# A nanobody against Immunity protein 53

A lysine on a helix near the C-terminus is the landmark of this site on Immunity protein 53, from Flavobacteriales. It offers a binder both a positive charge and a long aliphatic stem, with glutamates, isoleucines and a methionine nearby.

Target sequence: MEIIDWIQDWFKGNCDGEWEQREAIQITTSDNPGWELEIDVSNTSLAMITIPWILNENSKDDWYGVKIENQRFSASGDAGKLKFLLGLFRETVEKIEGMDA

Starting nanobody (VHH, 123 residues): DVQLVESGGGLVQPGGSLRLSCAASGFTFSDYDMGWFRQAPGKEREFIGAIDDTGIMPFYAVSEWGRFTISRDNSKNTLYLQMNSLRPEDTAVYYCAARDASSTGARRRLQYWGQGTLVTVSS

Backbone model:
Amino acid sequence: MEIIDWIQDWFKGNCDGEWEQREAIQITTSDNPGWELEIDVSNTSLAMITIPWILNENSKDDWYGVKIENQRFSASGDAGKLKFLLGLFRETVEKIEGMDA
Amino acid sequence: DVQLVESGGGLVQPGGSLRLSCAASGFTFSDYDMGWFRQAPGKEREFIGAIDDTGIMPFYAVSEWGRFTISRDNSKNTLYLQMNSLRPEDTAVYYCAARDASSTGARRRLQYWGQGTLVTVSS
Repeated sequence: MEIIDWIQDWFKGNCDGEWEQREAIQITTSDNPGWELEIDVSNTSLAMITIPWILNENSKDDWYGVKIENQRFSASGDAGKLKFLLGLFRETVEKIEGMDA
Repeated sequence: DVQLVESGGGLVQPGGSLRLSCAASGFTFSDYDMGWFRQAPGKEREFIGAIDDTGIMPFYAVSEWGRFTISRDNSKNTLYLQMNSLRPEDTAVYYCAARDASSTGARRRLQYWGQGTLVTVSS
């Protein structure tokens, strides 16, 4: 499944009438330059999960970072990483499924 | 012939540290996500955290408050759990478990479990 289709399906499945009204998914640019992805994961499978800040940096033009803290998925990366960051969120959701079983 | 063997458990004083290891054999370790669980006497098994097949991204239950660190060394087929600031309530049998990272759909359950190693935190 293409990543845009996946994130749309995930978002639709998570809507409950209230969660989506509080800026549940935010994509912004940064002055590095780069991308920032913020997702409210309260009331999701990730709500009881943390990820420490992880920085993977191969060069100033090839890097990304991620954490889950306070029920918020936060990821950032260089200007070429938008699709990658969305894919990272998908991978995080899919990896946690069944792991707590 | 799949085997997961935990080691490193023992008696430790409150506030102390302990590192557990899980040695894996009988499968291609780098193809598996790995997890740590524990079970205290009379209680349900509790998820501690997990790490993906690449070793880049660990995940933790929020209840651990940053006291535990999961890592893996795919060249040694070994999973690790570093536990710091141990408390009497951390007393439990600790288990490692494995799931094929390429598993799809509704069947993403943990496939293999170790026998466990006992950690006792007592003064």

Nobody has measured binding here: every structure and effect comes from a prediction model. Numbering runs sequentially along each chain, with no antibody scheme, and residues belong to the binder unless assigned to the target.

At the start, D33 forms a salt bridge with that lysine, target K95. CDR2 lies against target I49, I51 and P52, while framework residues Y60 and V62 make backbone hydrogen bonds to target T50 and M48. Several side chains surround target M99. Each round makes one replacement in the parent, the best design so far.

## Round 1: I56→G

For I56→G in CDR2, the model expects binding to fall sharply. The isoleucine only grazes target I54, N56 and Y64, yet without it the nanobody cannot be placed reliably. Such light contacts hardly explain the loss; glycine may make the loop too flexible.

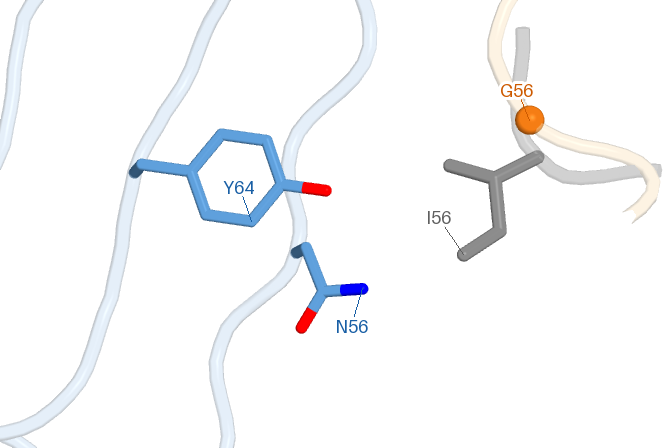
I56→G overlaid on the parent's pose, with the old side chain gray, the new residue orange, and target N56 and Y64 blue. The close-ups each come from a single predicted structure, whose polar contacts are dashed; the text follows the consensus of the predictions, so the two can differ.

## Round 2: D52→K

In this model, D52→K appears to leave the nanobody much worse at binding. This CDR2 aspartate sits near target E91, so reversing its charge could in principle relieve repulsion, but no convincing complex emerges. Target K95 is also close and may repel the incoming lysine.

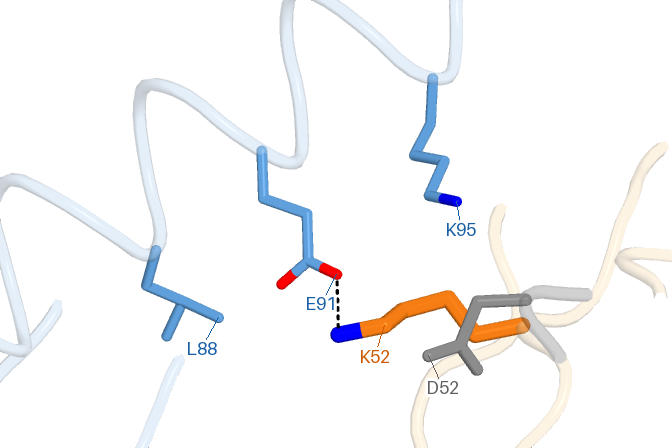
D52→K with target L88, E91 and K95.

## Round 3: M57→L

The M57→L variant looks like a better binder than the parent in the prediction, and it becomes the new parent. In CDR2, methionine touches target I51, I54 and L88, whereas leucine keeps only I51. The contacts do not explain the gain, though a less flexible side chain may cost less to immobilize.

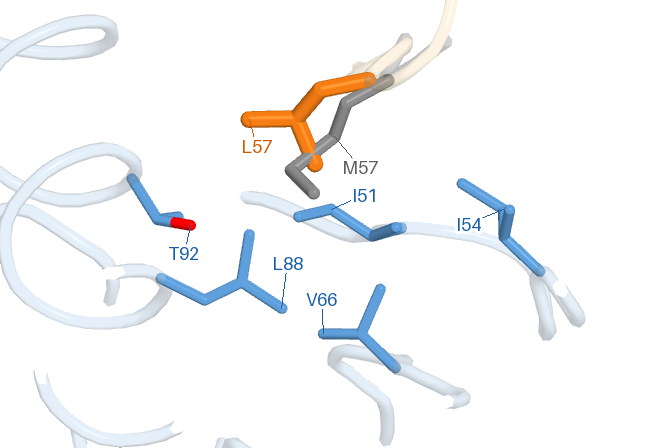
M57→L with target I51, I54, V66, L88 and T92.

## Round 4: R109→W

Relative to the parent, R109→W seems to strongly disfavor the modelled complex. The CDR3 arginine merely brushes target G98; tryptophan makes a backbone hydrogen bond there and leans on target M99. However, A50 loses target M99, and both D53 and F59 lose target K95, suggesting that the bulky ring disturbs the surrounding interface.

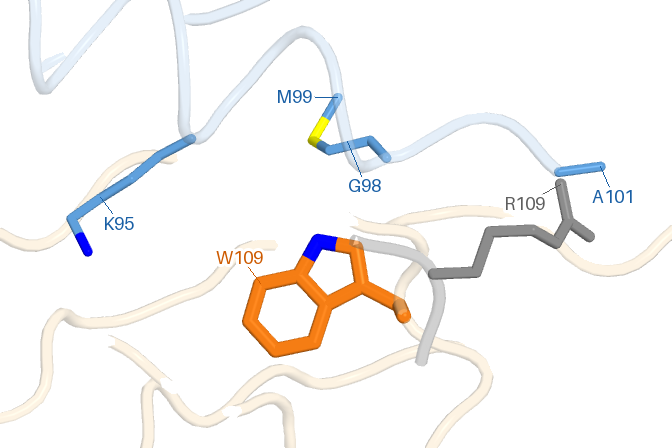
R109→W with target K95, G98, M99 and A101.

## Round 5: F59→D

With F59→D, binding is expected to drop steeply. The CDR2 phenylalanine nestles among target I49, I51, K95, I96 and M99, while the aspartate variant finds no dependable binding position. Losing the ring and putting a charge in this largely nonpolar patch are probably both costly.

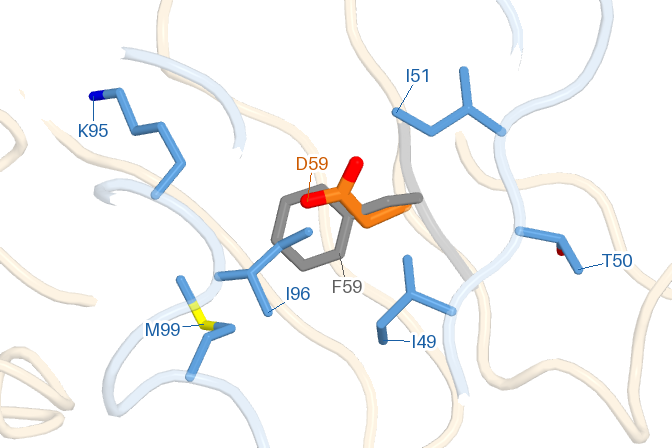
F59→D overlaid on the parent's pose, with target I49, I51, K95, I96 and M99.

## Round 6: D33→T

D33→T appears to make the nanobody a poorer binder in this model. The CDR1 aspartate lies against target K95 and M99 and pairs with the lysine's charge; threonine retains only the methionine contact. D52 picks up a salt bridge to target K95, apparently without making up the difference.

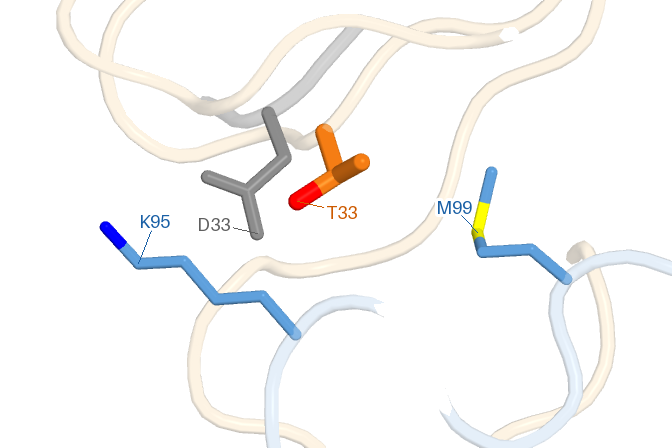
D33→T with target K95 and M99.

## Round 7: A106→G

The A106→G variant is predicted to bind less well than the parent. Neither residue has a lasting target contact at this CDR3 position, and F37 actually gains one with target M99. Contacts leave the result unexplained, but extra loop flexibility is a possible cause.

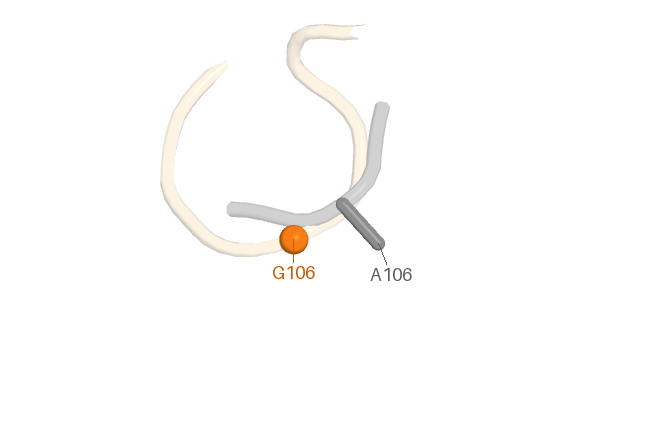
A106→G, with no target residue near enough to draw.

## Round 8: D53→R

Compared with the parent, D53→R seems to disfavor complex formation in the model. The CDR2 aspartate forms a salt bridge with target K95, and arginine finds no stable partner. New packing by F37, F59 and V62 does not compensate, which suggests that negative charge beside the lysine matters.

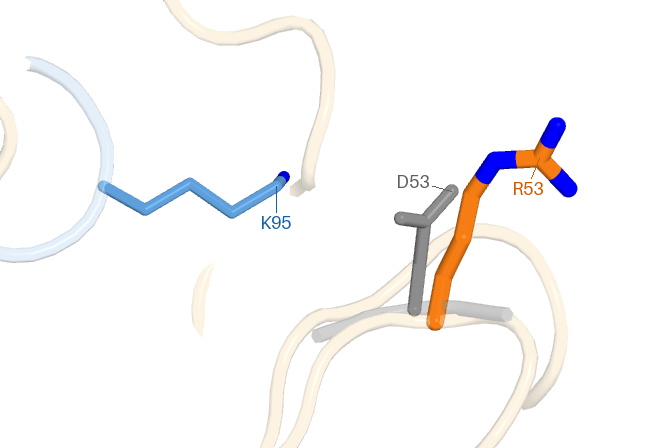
D53→R with target K95.

## Round 9: D33→N

For D33→N, the model expects a large fall in binding. Asparagine is close to aspartate in shape, but it loses the salt bridge and only skims target K95 and M99. D52 again pairs with the lysine, so both neutral replacements point to a need for charge at position 33 itself. R108 also loses its hydrogen bond to the target E94 backbone, perhaps explaining why asparagine fares worse than threonine.

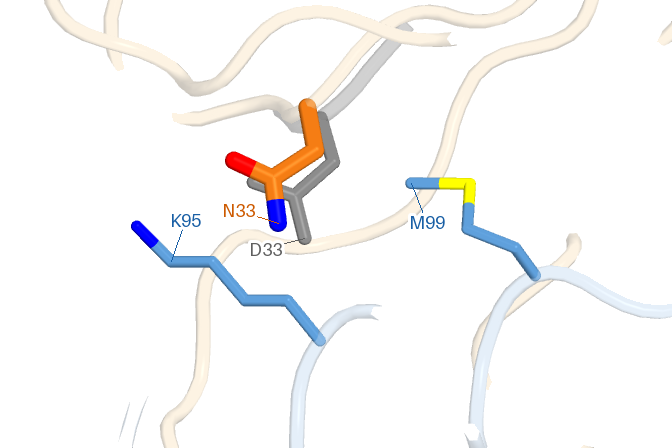
D33→N with target K95 and M99.

## Round 10: L110→F

As modelled, L110→F leaves the nanobody worse at binding. Either side chain at this CDR3 position rests on target M99, and F37 and V62 even gain contacts. Nothing in those contacts accounts for the decline, although the larger ring may fit less comfortably.

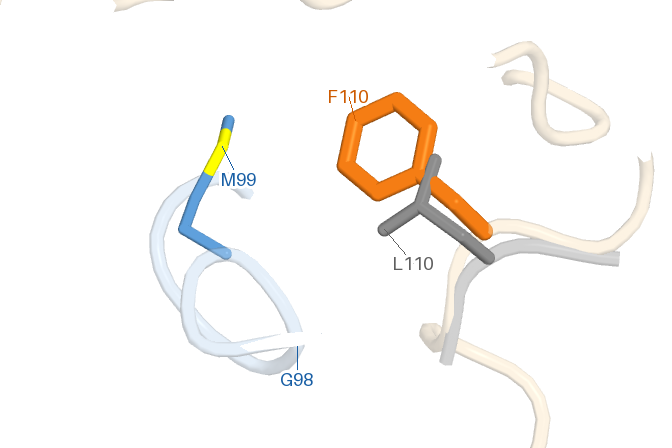
L110→F with target G98 and M99.

## Round 11: P58→E

The P58→E variant looks like a stronger binder than the parent in the model and is carried forward with L57. Proline sits against target P52 and I54, while glutamate only lightly touches these and target T50 and I51. F59 gains target T92, and F37 and R45 reach target A101, although L57 loses target I51 and F59 loses target M99. Removing proline's constraint may let CDR2 settle differently; no new salt bridge appears.

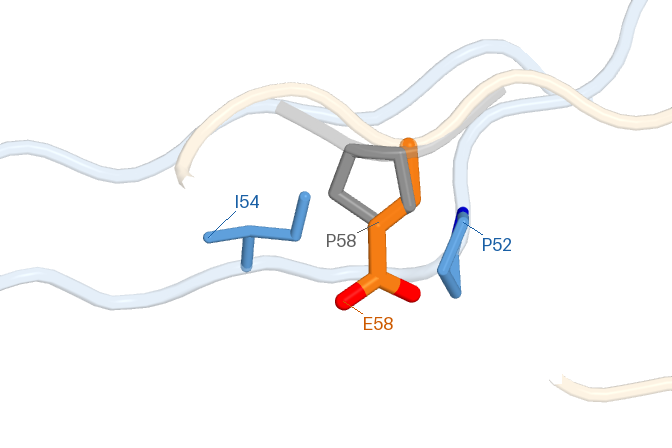
P58→E with target P52 and I54.

## Round 12: F59→H

Relative to the new parent, F59→H is predicted to strongly disfavor complex formation. Phenylalanine contacts target I49, I51, T92, K95 and I96, but with histidine the model settles on no trustworthy arrangement. A smaller, more polar ring seems a poor match for this patch.

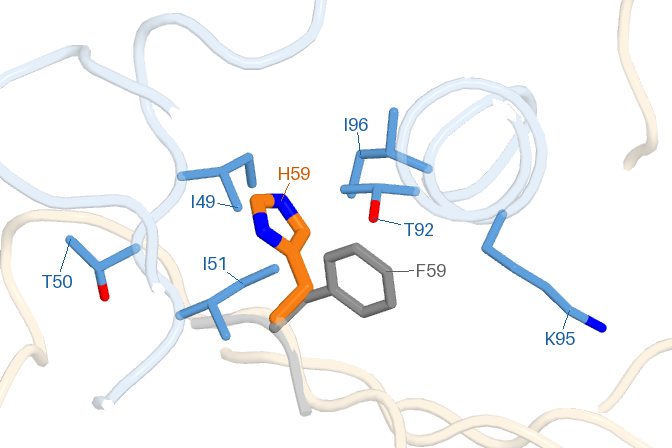
F59→H overlaid on the parent's pose, with target I49, I51, T92, K95 and I96.

## Round 13: F59→Y

For F59→Y, the model expects binding to fall. Tyrosine keeps target I49 and I96, adds target M99 and hydrogen-bonds to the target K95 backbone, but gives up packing against target I51, T92 and K95. Accommodating the hydroxyl probably shifts the ring, a milder disturbance than histidine or aspartate causes.

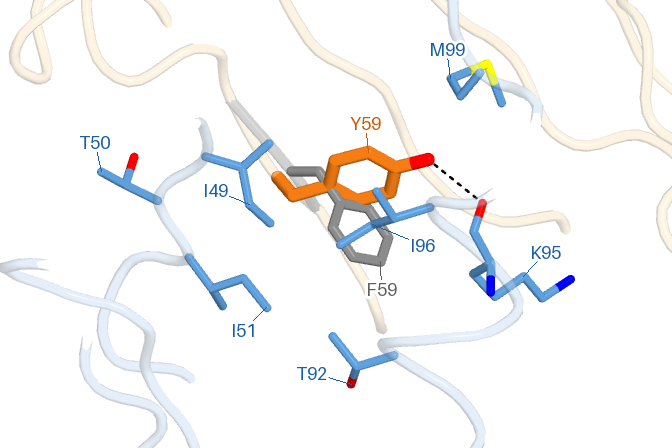
F59→Y with target I49, I51, T92, K95, I96 and M99.

## Round 14: R109→T

In this model, R109→T appears to weaken binding. Arginine's glancing contact with target G98 disappears, as does F37's contact with target D100. Since tryptophan also loses out here, the position may prefer a long, flexible or positively charged side chain.

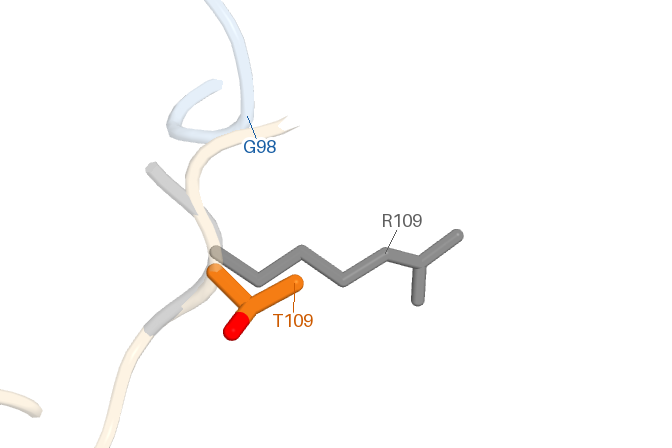
R109→T with target G98.

## Round 15: D52→K

The D52→K variant, now carrying L57 and E58, looks like a far poorer binder than the parent in the prediction. Aspartate here lies against target K95 while remaining near target E91, and lysine again yields no reliable complex. Crowding two positive charges together plausibly outweighs any attraction to the glutamate.

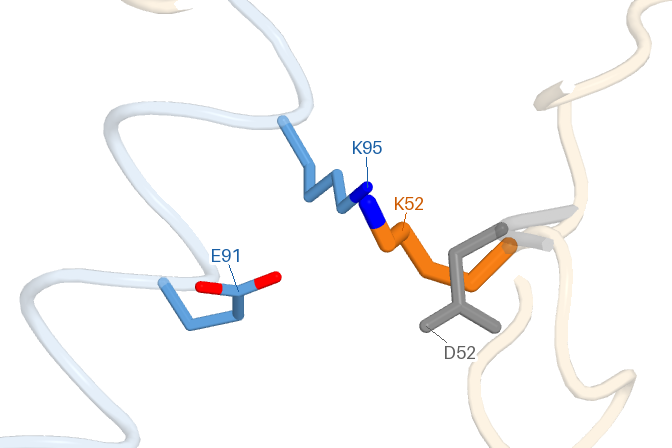
D52→K overlaid on the parent's pose, with target E91 and K95.

## Round 16: R99→Q

Relative to the parent, R99→Q seems to favor the modelled complex, and the replacement is kept. The CDR3 arginine hydrogen-bonds to the backbone of target K95 and E97 and touches target M99. Glutamine gives up the E97 bond, keeps the rest and adds packing against target G98.

Binder A101 and R109 gain hydrogen bonds to target K95 and E94 respectively, while D53 loses its salt bridge and two framework residues lose contacts with the target's tail. The shorter, neutral side chain may let CDR3 sit more snugly around the lysine.

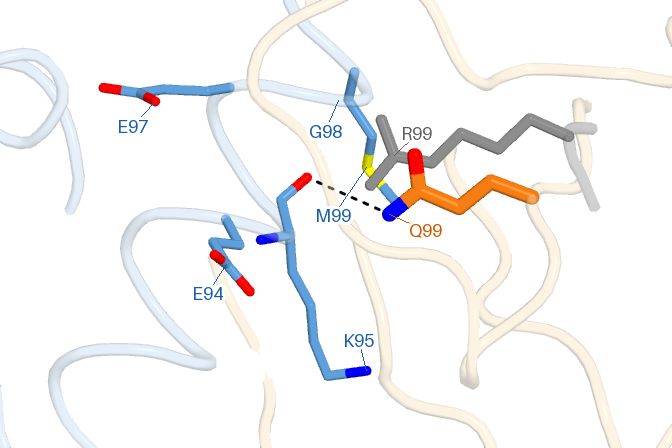
R99→Q with target E94, K95, E97, G98 and M99.

## Round 17: Q99→L

With Q99→L, the model expects binding to fall a long way. Leucine preserves the packing against target G98 and M99 but cannot donate glutamine's hydrogen bond to the target K95 backbone. The newly gained bonds from binder A101 and R109 vanish too, suggesting that the amide helps organize the loop.

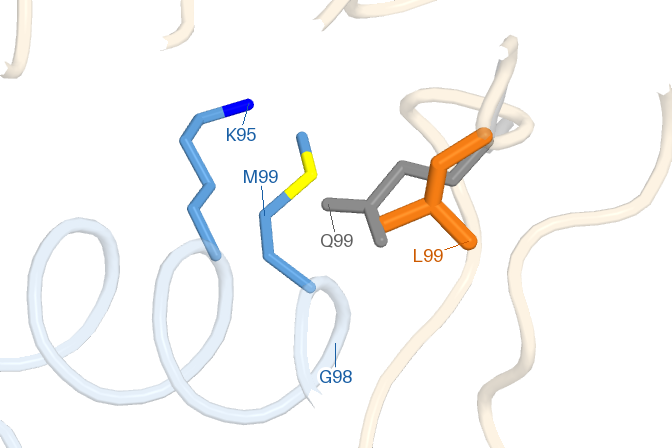
Q99→L with target K95, G98 and M99.

## Round 18: T104→S

In this model, T104→S appears to leave the nanobody no better or worse at binding, so the parent stays. The CDR3 threonine rests on target E94, which serine scarcely reaches. Binder A101 and R109 lose hydrogen bonds while F37, F59 and R108 gain packing, and these changes may roughly cancel.

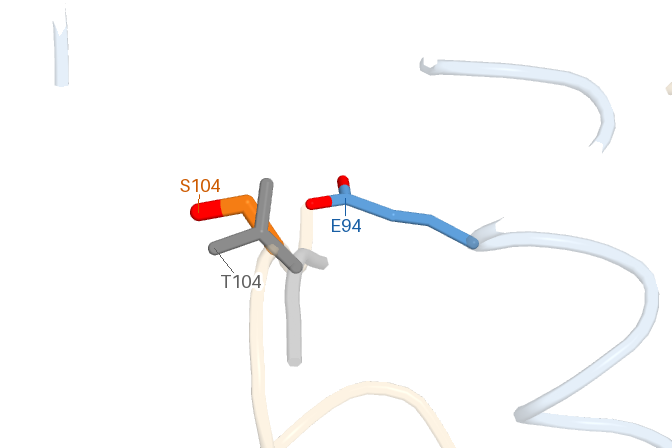
T104→S with target E94.

## The design with M57→L, P58→E and R99→Q

The best design is the one from round 16, carrying these three replacements. It has a confidently modelled interface and is predicted to bind far better than the start.

Final sequence: DVQLVESGGGLVQPGGSLRLSCAASGFTFSDYDMGWFRQAPGKEREFIGAIDDTGILEFYAVSEWGRFTISRDNSKNTLYLQMNSLRPEDTAVYYCAAQDASSTGARRRLQYWGQGTLVTVSS

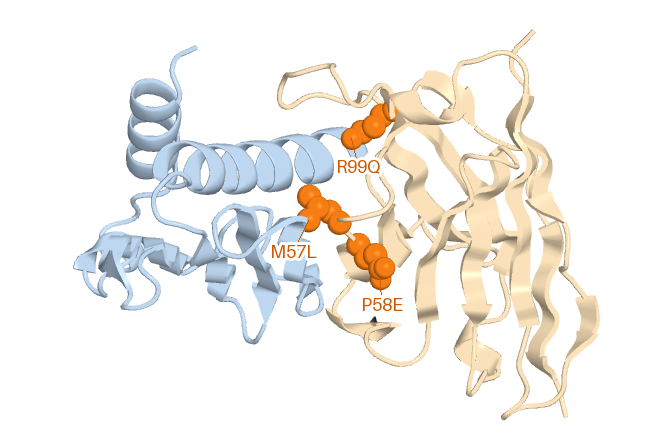
The whole final complex, with the target pale blue, the binder pale orange and side chains that differ from the start as orange spheres.

## What this target wants from a binder

The predictions favor acidic residues around target K95, with D33 supplying the salt bridge. On the patch formed by target I49, I51, T92 and I96, they favor phenylalanine at 59 over every more polar residue tried. Next to it, leucine is preferred to methionine at 57 and glutamate to proline at 58. Y60 and V62 contribute backbone hydrogen bonds, though neither is varied here.

In CDR3, the predictions favor a neutral hydrogen-bond donor, glutamine, at 99, along with arginine at 109 and leucine at 110 against target M99. Position 104 accepts threonine or serine. The changes to avoid, by this model, are removing the charge at 33, adding positive charge at 52 or 53, placing glycine at 56 or 106, making 99 purely nonpolar, and putting large rings at 109 or 110.